The starting design was a 123-residue nanobody that lay with its third hypervariable loop, CDR3, along a strand of its target, a PDZ domain-containing protein from Akkermansia.

Target sequence: MPEDLGRALVIVKVQKDGPCSSAGILPGDVLLMAGGNKVDGVEKLERLLPSSGKLTVTVRRNQENRKVDLQF

Starting design: EVQLVESGGGLVQPGGSLRLSCAASGFTFDNYLIYWVRQAPGKGLEWVSEIIPGGGTKKYADSVEGRFTISRDNAKNTLYLQMNSLRPEDTAVYYCAKDWANVRRIPYVLDSRGQGTLVTVSS

Residues are numbered sequentially along each chain, not by an antibody convention, and any number above 72 belongs to the binder. Tyr108, Leu110 and Ser112 paired through backbone hydrogen bonds with the target stretch from Ala8 to Lys13. Trp100 rested on the target helix bearing Val42, Leu45 and Glu46, while Ile106, Pro107 and Val109 met nonpolar side chains. The binder's framework residues Val37, Leu45 and Trp47 covered target Val12, Val10 and Lys13, respectively. All structures and binding effects described here were computed rather than measured.

The first variant had phenylalanine in place of Arg104, which grazed target Gln15, and valine in place of Ser112, which hydrogen-bonded to target Ala8. In predicted binding, the pair was neither a gain nor a loss, so the starting design remained the reference, the best design so far and the parent of the next variant. Phe104 settled against Gln15 and Val112 gave up the bonds to Ala8. A new bond from Asp111 to the backbone of target Val42 may have helped offset that loss.

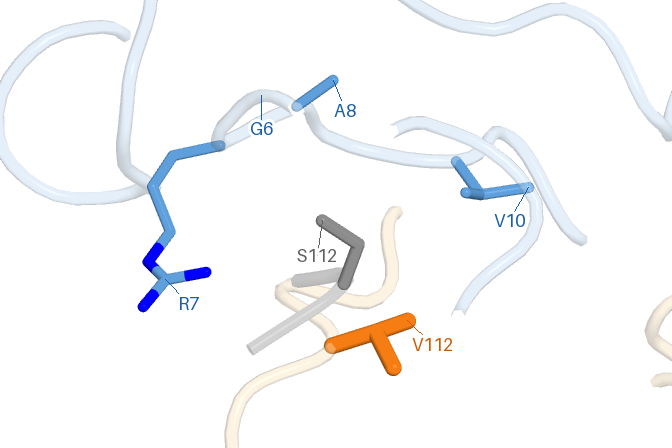
Valine (orange) in place of Ser112 (gray), with target Gly6, Arg7, Ala8 and Val10 in blue. Here and below, any dashes link polar atoms that lie close in one sampled model; a bond that most other predictions lack is treated as absent in the text.

Next came phenylalanine in place of Arg105 and methionine in place of Ile106. Both old residues touched target Phe72, with the arginine also bonding to the backbone of Pro50 and the isoleucine meeting Leu49. With these swaps, computed affinity held steady. Phe105 moved to target Gly18 and Pro19, while Met106 kept the isoleucine's partners and added a backbone bond to target Gln15, apparently an even trade.

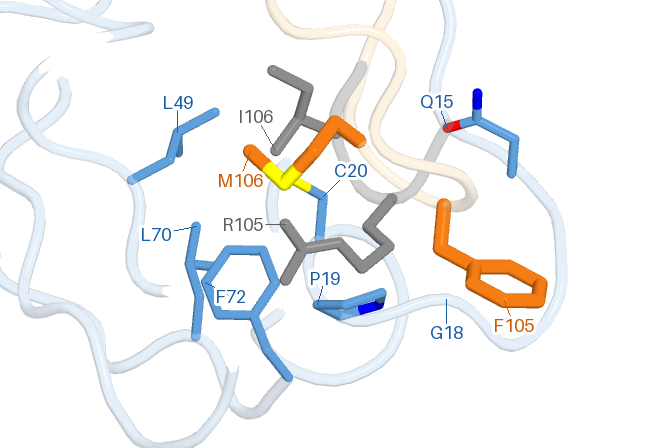
Phenylalanine and methionine in place of Arg105 and Ile106, near target Gln15, Pro19, Leu49 and Phe72.

Histidine in place of Arg104 was combined with isoleucine in place of Pro107. The arginine had skimmed target Gln15, and the proline lay on target Ile11 and Cys20. Carrying both, the binder was predicted to bind better, and it became the reference. Ile107 kept the proline's partners, His104 and Ile106 made backbone bonds to Gln15, and Val103 reached target Leu49. The loop may have settled more closely, although neither swap was tested alone.

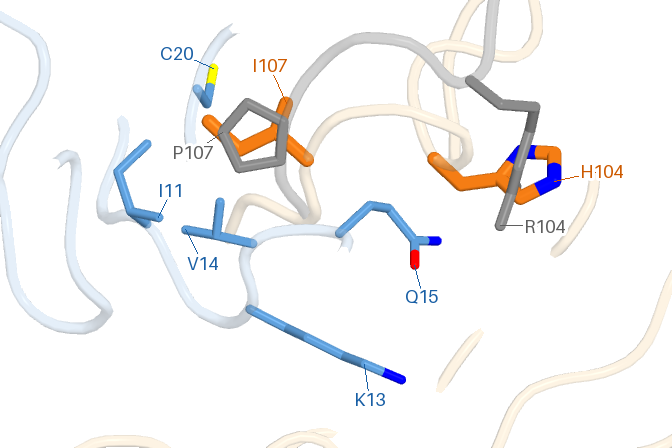
Histidine and isoleucine in place of Arg104 and Pro107, near target Ile11, Gln15 and Cys20.

This reference received asparagine in place of Trp100, which covered target Val42, Leu45 and Glu46, and proline in place of Val103, which touched target Leu49. The prediction was for probably looser binding. Asn100 reached only Leu45, Pro103 had no lasting contact, and His104 lost its bond to target Gln15. Poorer coverage of the helix and its neighboring loop was a likely cause.

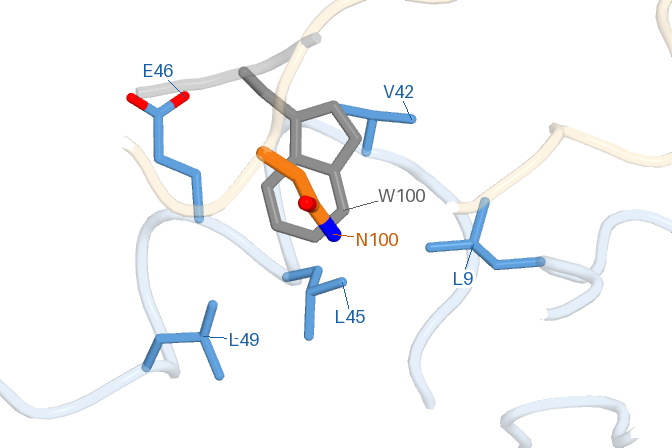
Asparagine in place of Trp100, near target Val42, Leu45, Glu46 and Leu49.

Another variant put leucine in place of both Trp100, on the target helix, and Tyr108, which paired with target Val12 and Lys13 and leaned on that lysine. When evaluated, the swaps hurt modelled binding. Leu108 preserved the tyrosine's contacts, but Leu100 fell short of target Val42, and Arg105 came near the like charge of Lys13. Reduced packing and repulsion could each have contributed.

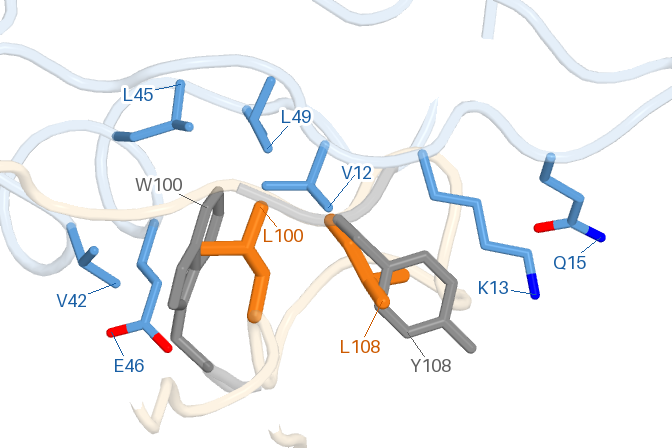
Leucine in place of both Trp100 and Tyr108, near target Val12, Lys13, Val42, Leu45 and Glu46.

Aspartate was then tried in place of both Ile106, which nestled among target Pro19, Cys20 and Phe72, and Tyr108, on the target strand. In terms of predicted binding, this was a large step backward. No reliable bound arrangement emerged, so new contacts could not be read. Removing water from two carboxylates at former packing positions would plausibly have been costly.

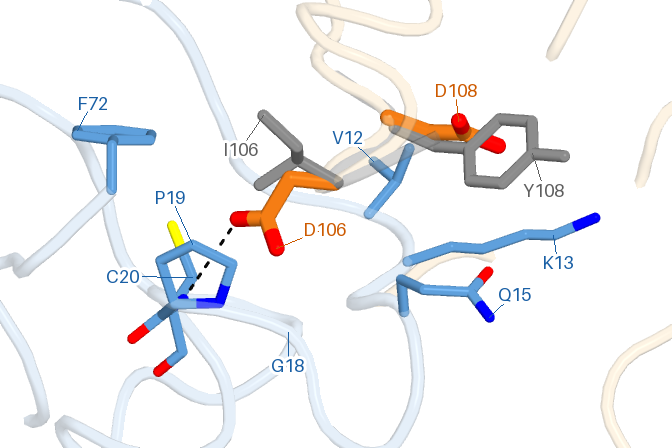
Aspartate in place of both Ile106 and Tyr108, with target Lys13, Pro19, Cys20 and Phe72.

Proline in place of Arg105, which now only brushed target Gln15, accompanied methionine in place of Leu110, which touched target Met1 and paired with Val10. With these introduced, expected affinity fell. Both new residues kept the old contacts, but Val103, His104 and Val109 lost their holds on target Leu49, Gln15 and Ile11, respectively. The cost seemed to be spread along the loop.

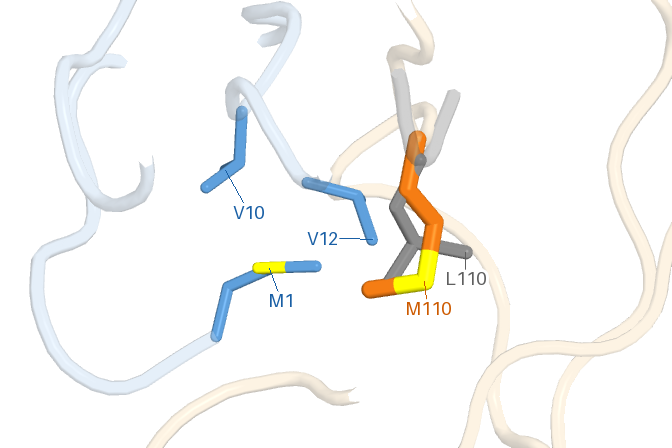
Methionine in place of Leu110, near target Met1, Val10 and Val12.

The next variant had aspartate in place of Tyr108, the partner of target Val12 and Lys13, and valine in place of Asp111, which lay on target Leu9. So changed, the binder was predicted to bind far worse than the reference. It shifted on the target: Asp108 kept the backbone bond to Lys13 but not to Val12, Val111 paired with target Val10, and binder Val37 and Trp47 left the strand. Disturbed strand pairing probably outweighed any attraction between aspartate and lysine.

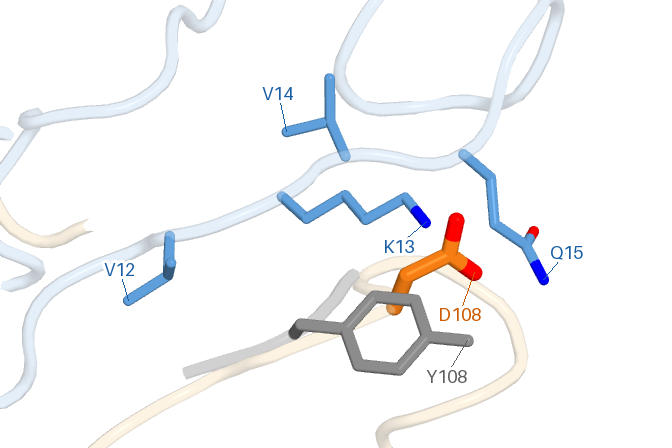
Aspartate in place of Tyr108, near target Val12, Lys13, Val14 and Gln15.

Alanine in place of Val103 and phenylalanine in place of Leu110 altered residues that touched target Leu49 and Met1, respectively. This variant was modelled as probably looser than the reference. Both contacts disappeared, as did that of Val109 with target Ile11, though Phe110 still paired with target Val10. A new salt bridge between binder Glu50 and target Lys13 apparently could not repay the lost packing.

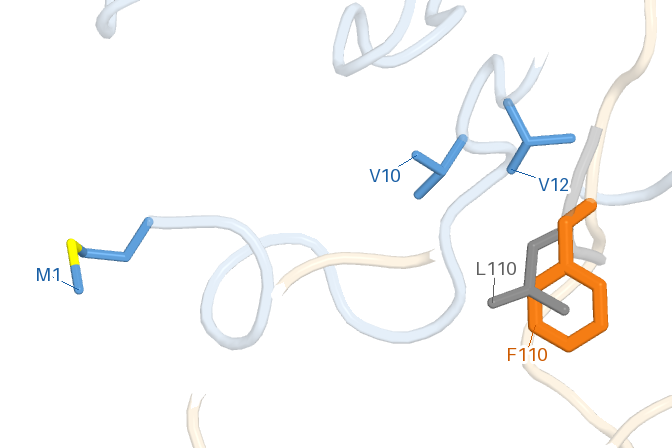
Phenylalanine in place of Leu110, near target Met1, Val10 and Val12.

Serine in place of Arg105, at the edge of target Gln15, was paired with leucine in place of Tyr108, against target Lys13. On evaluation, the combination weakened computed binding. Each new residue reproduced its predecessor's contacts, and the only loss was that of Val103 with target Leu49. The contacts offered little further explanation.

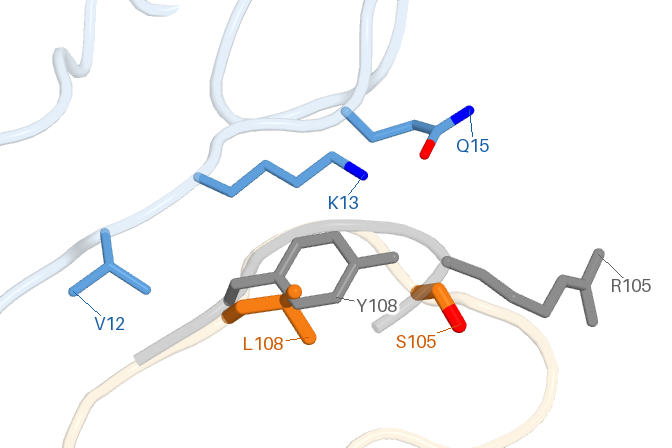
Serine and leucine in place of Arg105 and Tyr108, near target Val12, Lys13 and Gln15.

Glutamate was introduced in place of Ile107, which sat on target Ile11 and Cys20, along with isoleucine in place of the strand-paired Tyr108. For predicted binding, the result was a major setback. The binder could not be placed with confidence. One plausible reason was that the nonpolar site of residue 107 offered a carboxylate no partner.

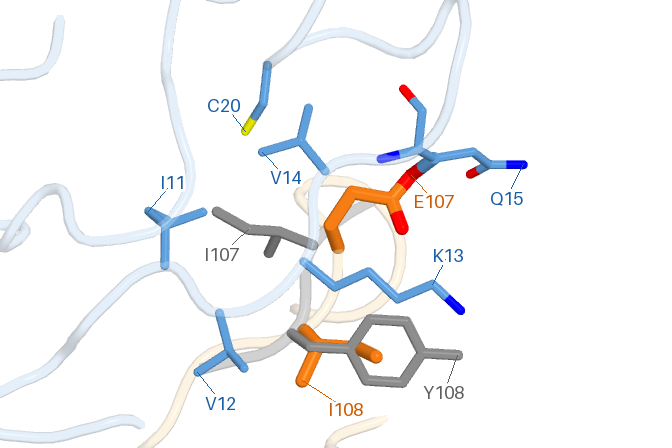
Glutamate and isoleucine in place of Ile107 and Tyr108, with target Ile11, Val12, Lys13 and Cys20.

Methionine in place of Trp100, on the target helix, came with tryptophan in place of Val109, on target Ile11. With both present, modelled affinity fell sharply, and no trustworthy structure of the complex was obtained. An indole ring may have been too bulky for the valine's space, while methionine offered the helix less surface.

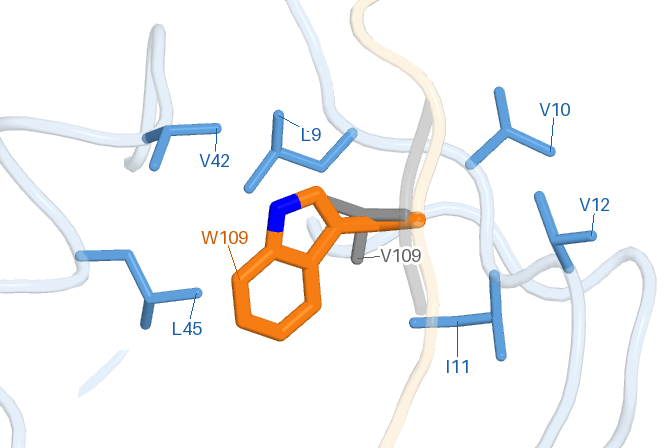
Tryptophan in place of Val109, with target Leu9, Ile11, Val42 and Leu45.

A further variant had valine in place of Ile106, which met target Pro19, Cys20 and Phe72, and phenylalanine in place of Tyr108, on target Lys13. Carrying these swaps, the binder was expected to bind worse. Backbone pairing survived and Phe108 also touched target Gln15, but Val106 no longer reached Pro19. The shorter side chain may have filled its site less well, though the missing tyrosine hydroxyl could also have mattered.

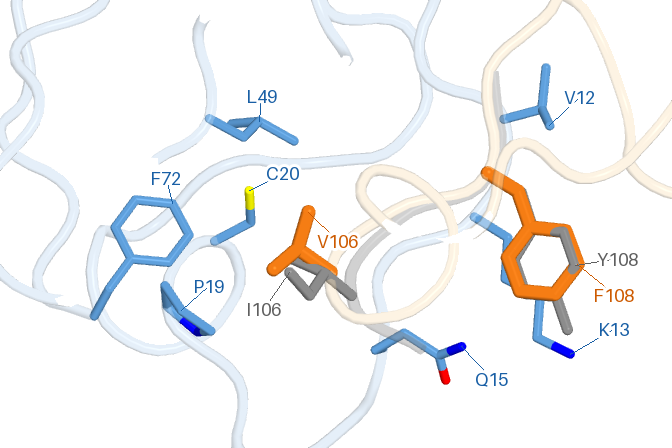
Valine and phenylalanine in place of Ile106 and Tyr108, near target Lys13, Pro19, Cys20 and Phe72.

Valine in place of Trp100, which spanned target Val42, Leu45 and Glu46, was joined by glutamine in place of Ile107, the neighbor of target Ile11 and Cys20. The calculation marked this pair as probably looser. Val100 missed Val42, and Gln107 left the nonpolar site, only skimming target Lys13 and Gln15. Less hydrophobic surface was presumably buried at both positions.

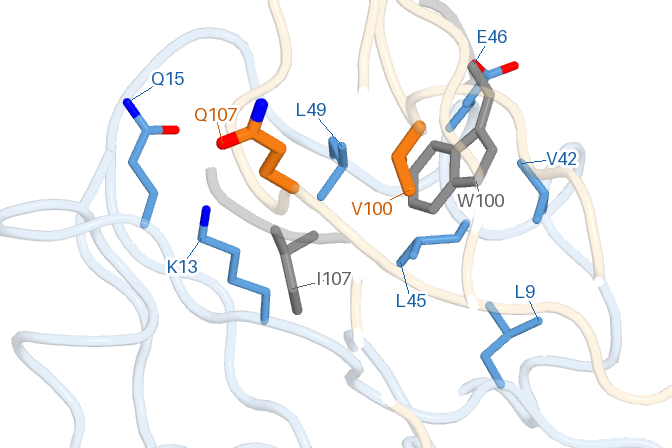
Valine and glutamine in place of Trp100 and Ile107, near target Lys13, Gln15, Val42 and Leu45.

Proline in place of Val103, which rested on target Leu49, was next combined with aspartate in place of Tyr108, on the target strand. When assessed, the swaps severely hurt predicted binding. The bound geometry was too uncertain to interpret. Every variant with Asp108 fared similarly, which suggested a poor fit for that residue, although it always came with a second swap.

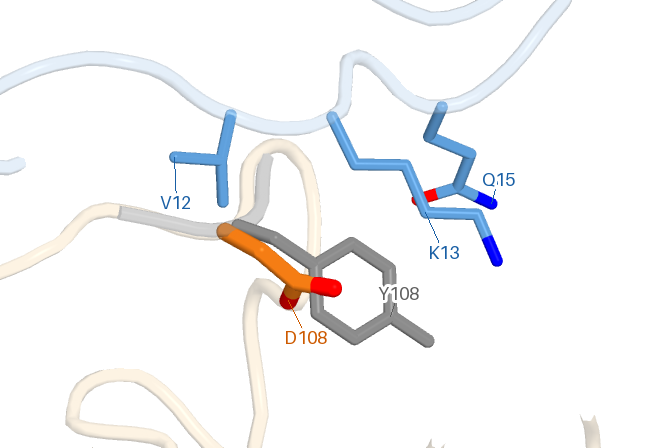
Aspartate in place of Tyr108, with target Val12, Lys13 and Gln15.

Leucine went in place of Arg105, which scarcely met target Gln15, and glutamate in place of Ile106, which occupied the patch at target Pro19, Cys20 and Phe72. In computed binding, this was neither a gain nor a loss, and the reference stood. Leu105 turned onto target Cys20, Leu45, Leu49 and Phe72, while Glu106 lay by target Gln15 and Gly18. The neighbors appeared to exchange roles, keeping the patch covered and the charge outside it.

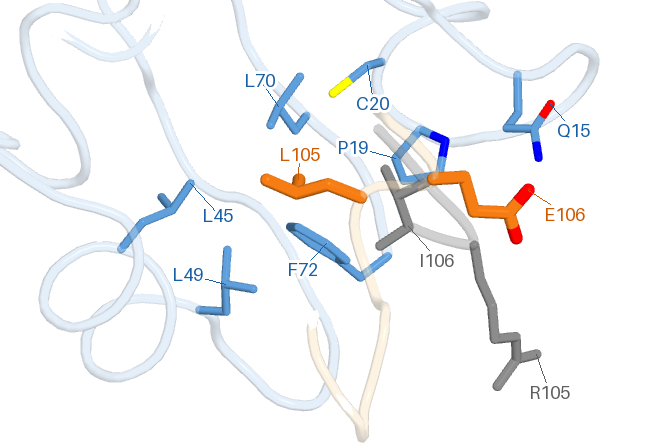
Leucine and glutamate in place of Arg105 and Ile106, near target Gln15, Cys20, Leu49 and Phe72.

Histidine in place of Tyr108 and arginine in place of Leu110 changed two strand-paired residues, whose side chains touched target Lys13 and Met1, respectively. With these swaps, predicted affinity dropped steeply. No dependable binding mode was found. Polar or charged groups may have been ill suited to the face of the target strand that displayed Val10 and Val12.

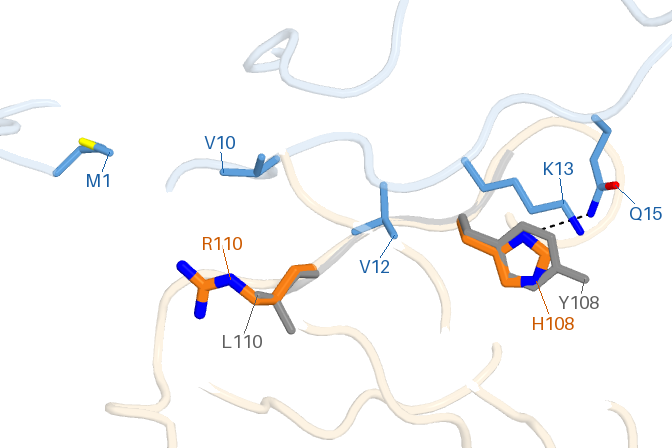
Histidine and arginine in place of Tyr108 and Leu110, with target Met1, Val10, Val12 and Lys13.

Proline in place of Ala101, which lightly touched target Glu46, was tried with leucine in place of Tyr108, the partner of target Val12 and Lys13. Carrying the pair, the binder was predicted to bind far better, and it became the reference. Both positions kept their contacts, but Asn102 and Val103 gained hydrogen bonds to Glu46, while binder Trp47 left Lys13. Proline may have held the loop in a shape suited to the helix. That would fit the poorer results for Leu108 with other partners, but no variant isolated either swap.

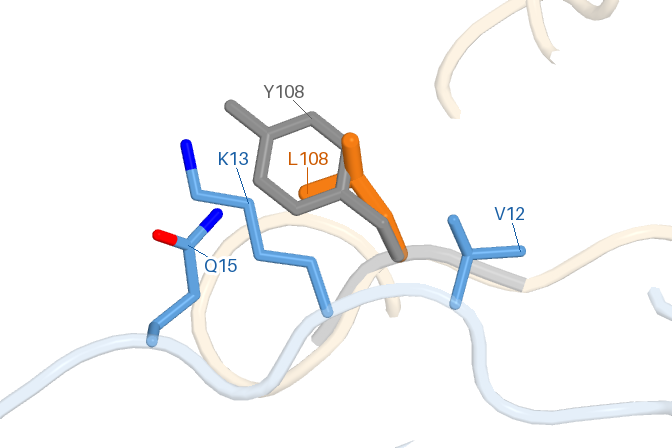
Leucine in place of Tyr108, near target Val12, Lys13 and Gln15.

This was the best design overall, with proline in place of Ala101, histidine in place of Arg104, isoleucine in place of Pro107 and leucine in place of Tyr108. Its predicted binding was far better than that of the start, and its interface was modelled with moderate confidence.

Final design: EVQLVESGGGLVQPGGSLRLSCAASGFTFDNYLIYWVRQAPGKGLEWVSEIIPGGGTKKYADSVEGRFTISRDNAKNTLYLQMNSLRPEDTAVYYCAKDWPNVHRIILVLDSRGQGTLVTVSS

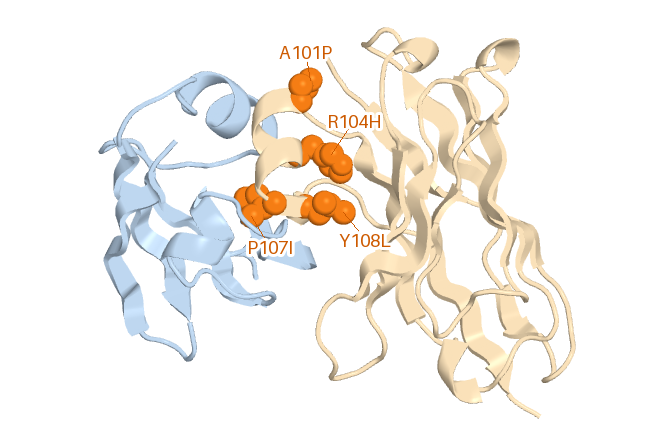
The whole final complex, with the target pale blue, the binder pale orange and the side chains that differ from the start as orange spheres.

The predictions favored a CDR3 that paired its backbone with the target from Ala8 to Gln15, through positions 106, 108, 110 and 112, and covered the adjoining nonpolar surface. The preferred side chains were hydrophobic: isoleucine at 106 for target Pro19, Cys20, Leu49 and Phe72, isoleucine at 107 for target Ile11, Val14 and Cys20, and a compact valine at 109 for target Leu9, Ile11 and Val42. Against the helix, they favored a broad tryptophan at 100, with Asn102 and Val103 bonded to target Glu46. Leucine served best at 110, whereas at 108 it came out ahead only together with Pro101.

The predictions disfavored variants with smaller residues at 100, alanine or proline at 103, tryptophan at 109, or a charge at 107, 108 or 110. An acid at 106 was tolerated only when leucine at 105 took over the nonpolar patch. Because all swaps came in pairs, these preferences applied most securely to the combinations in which they were tried.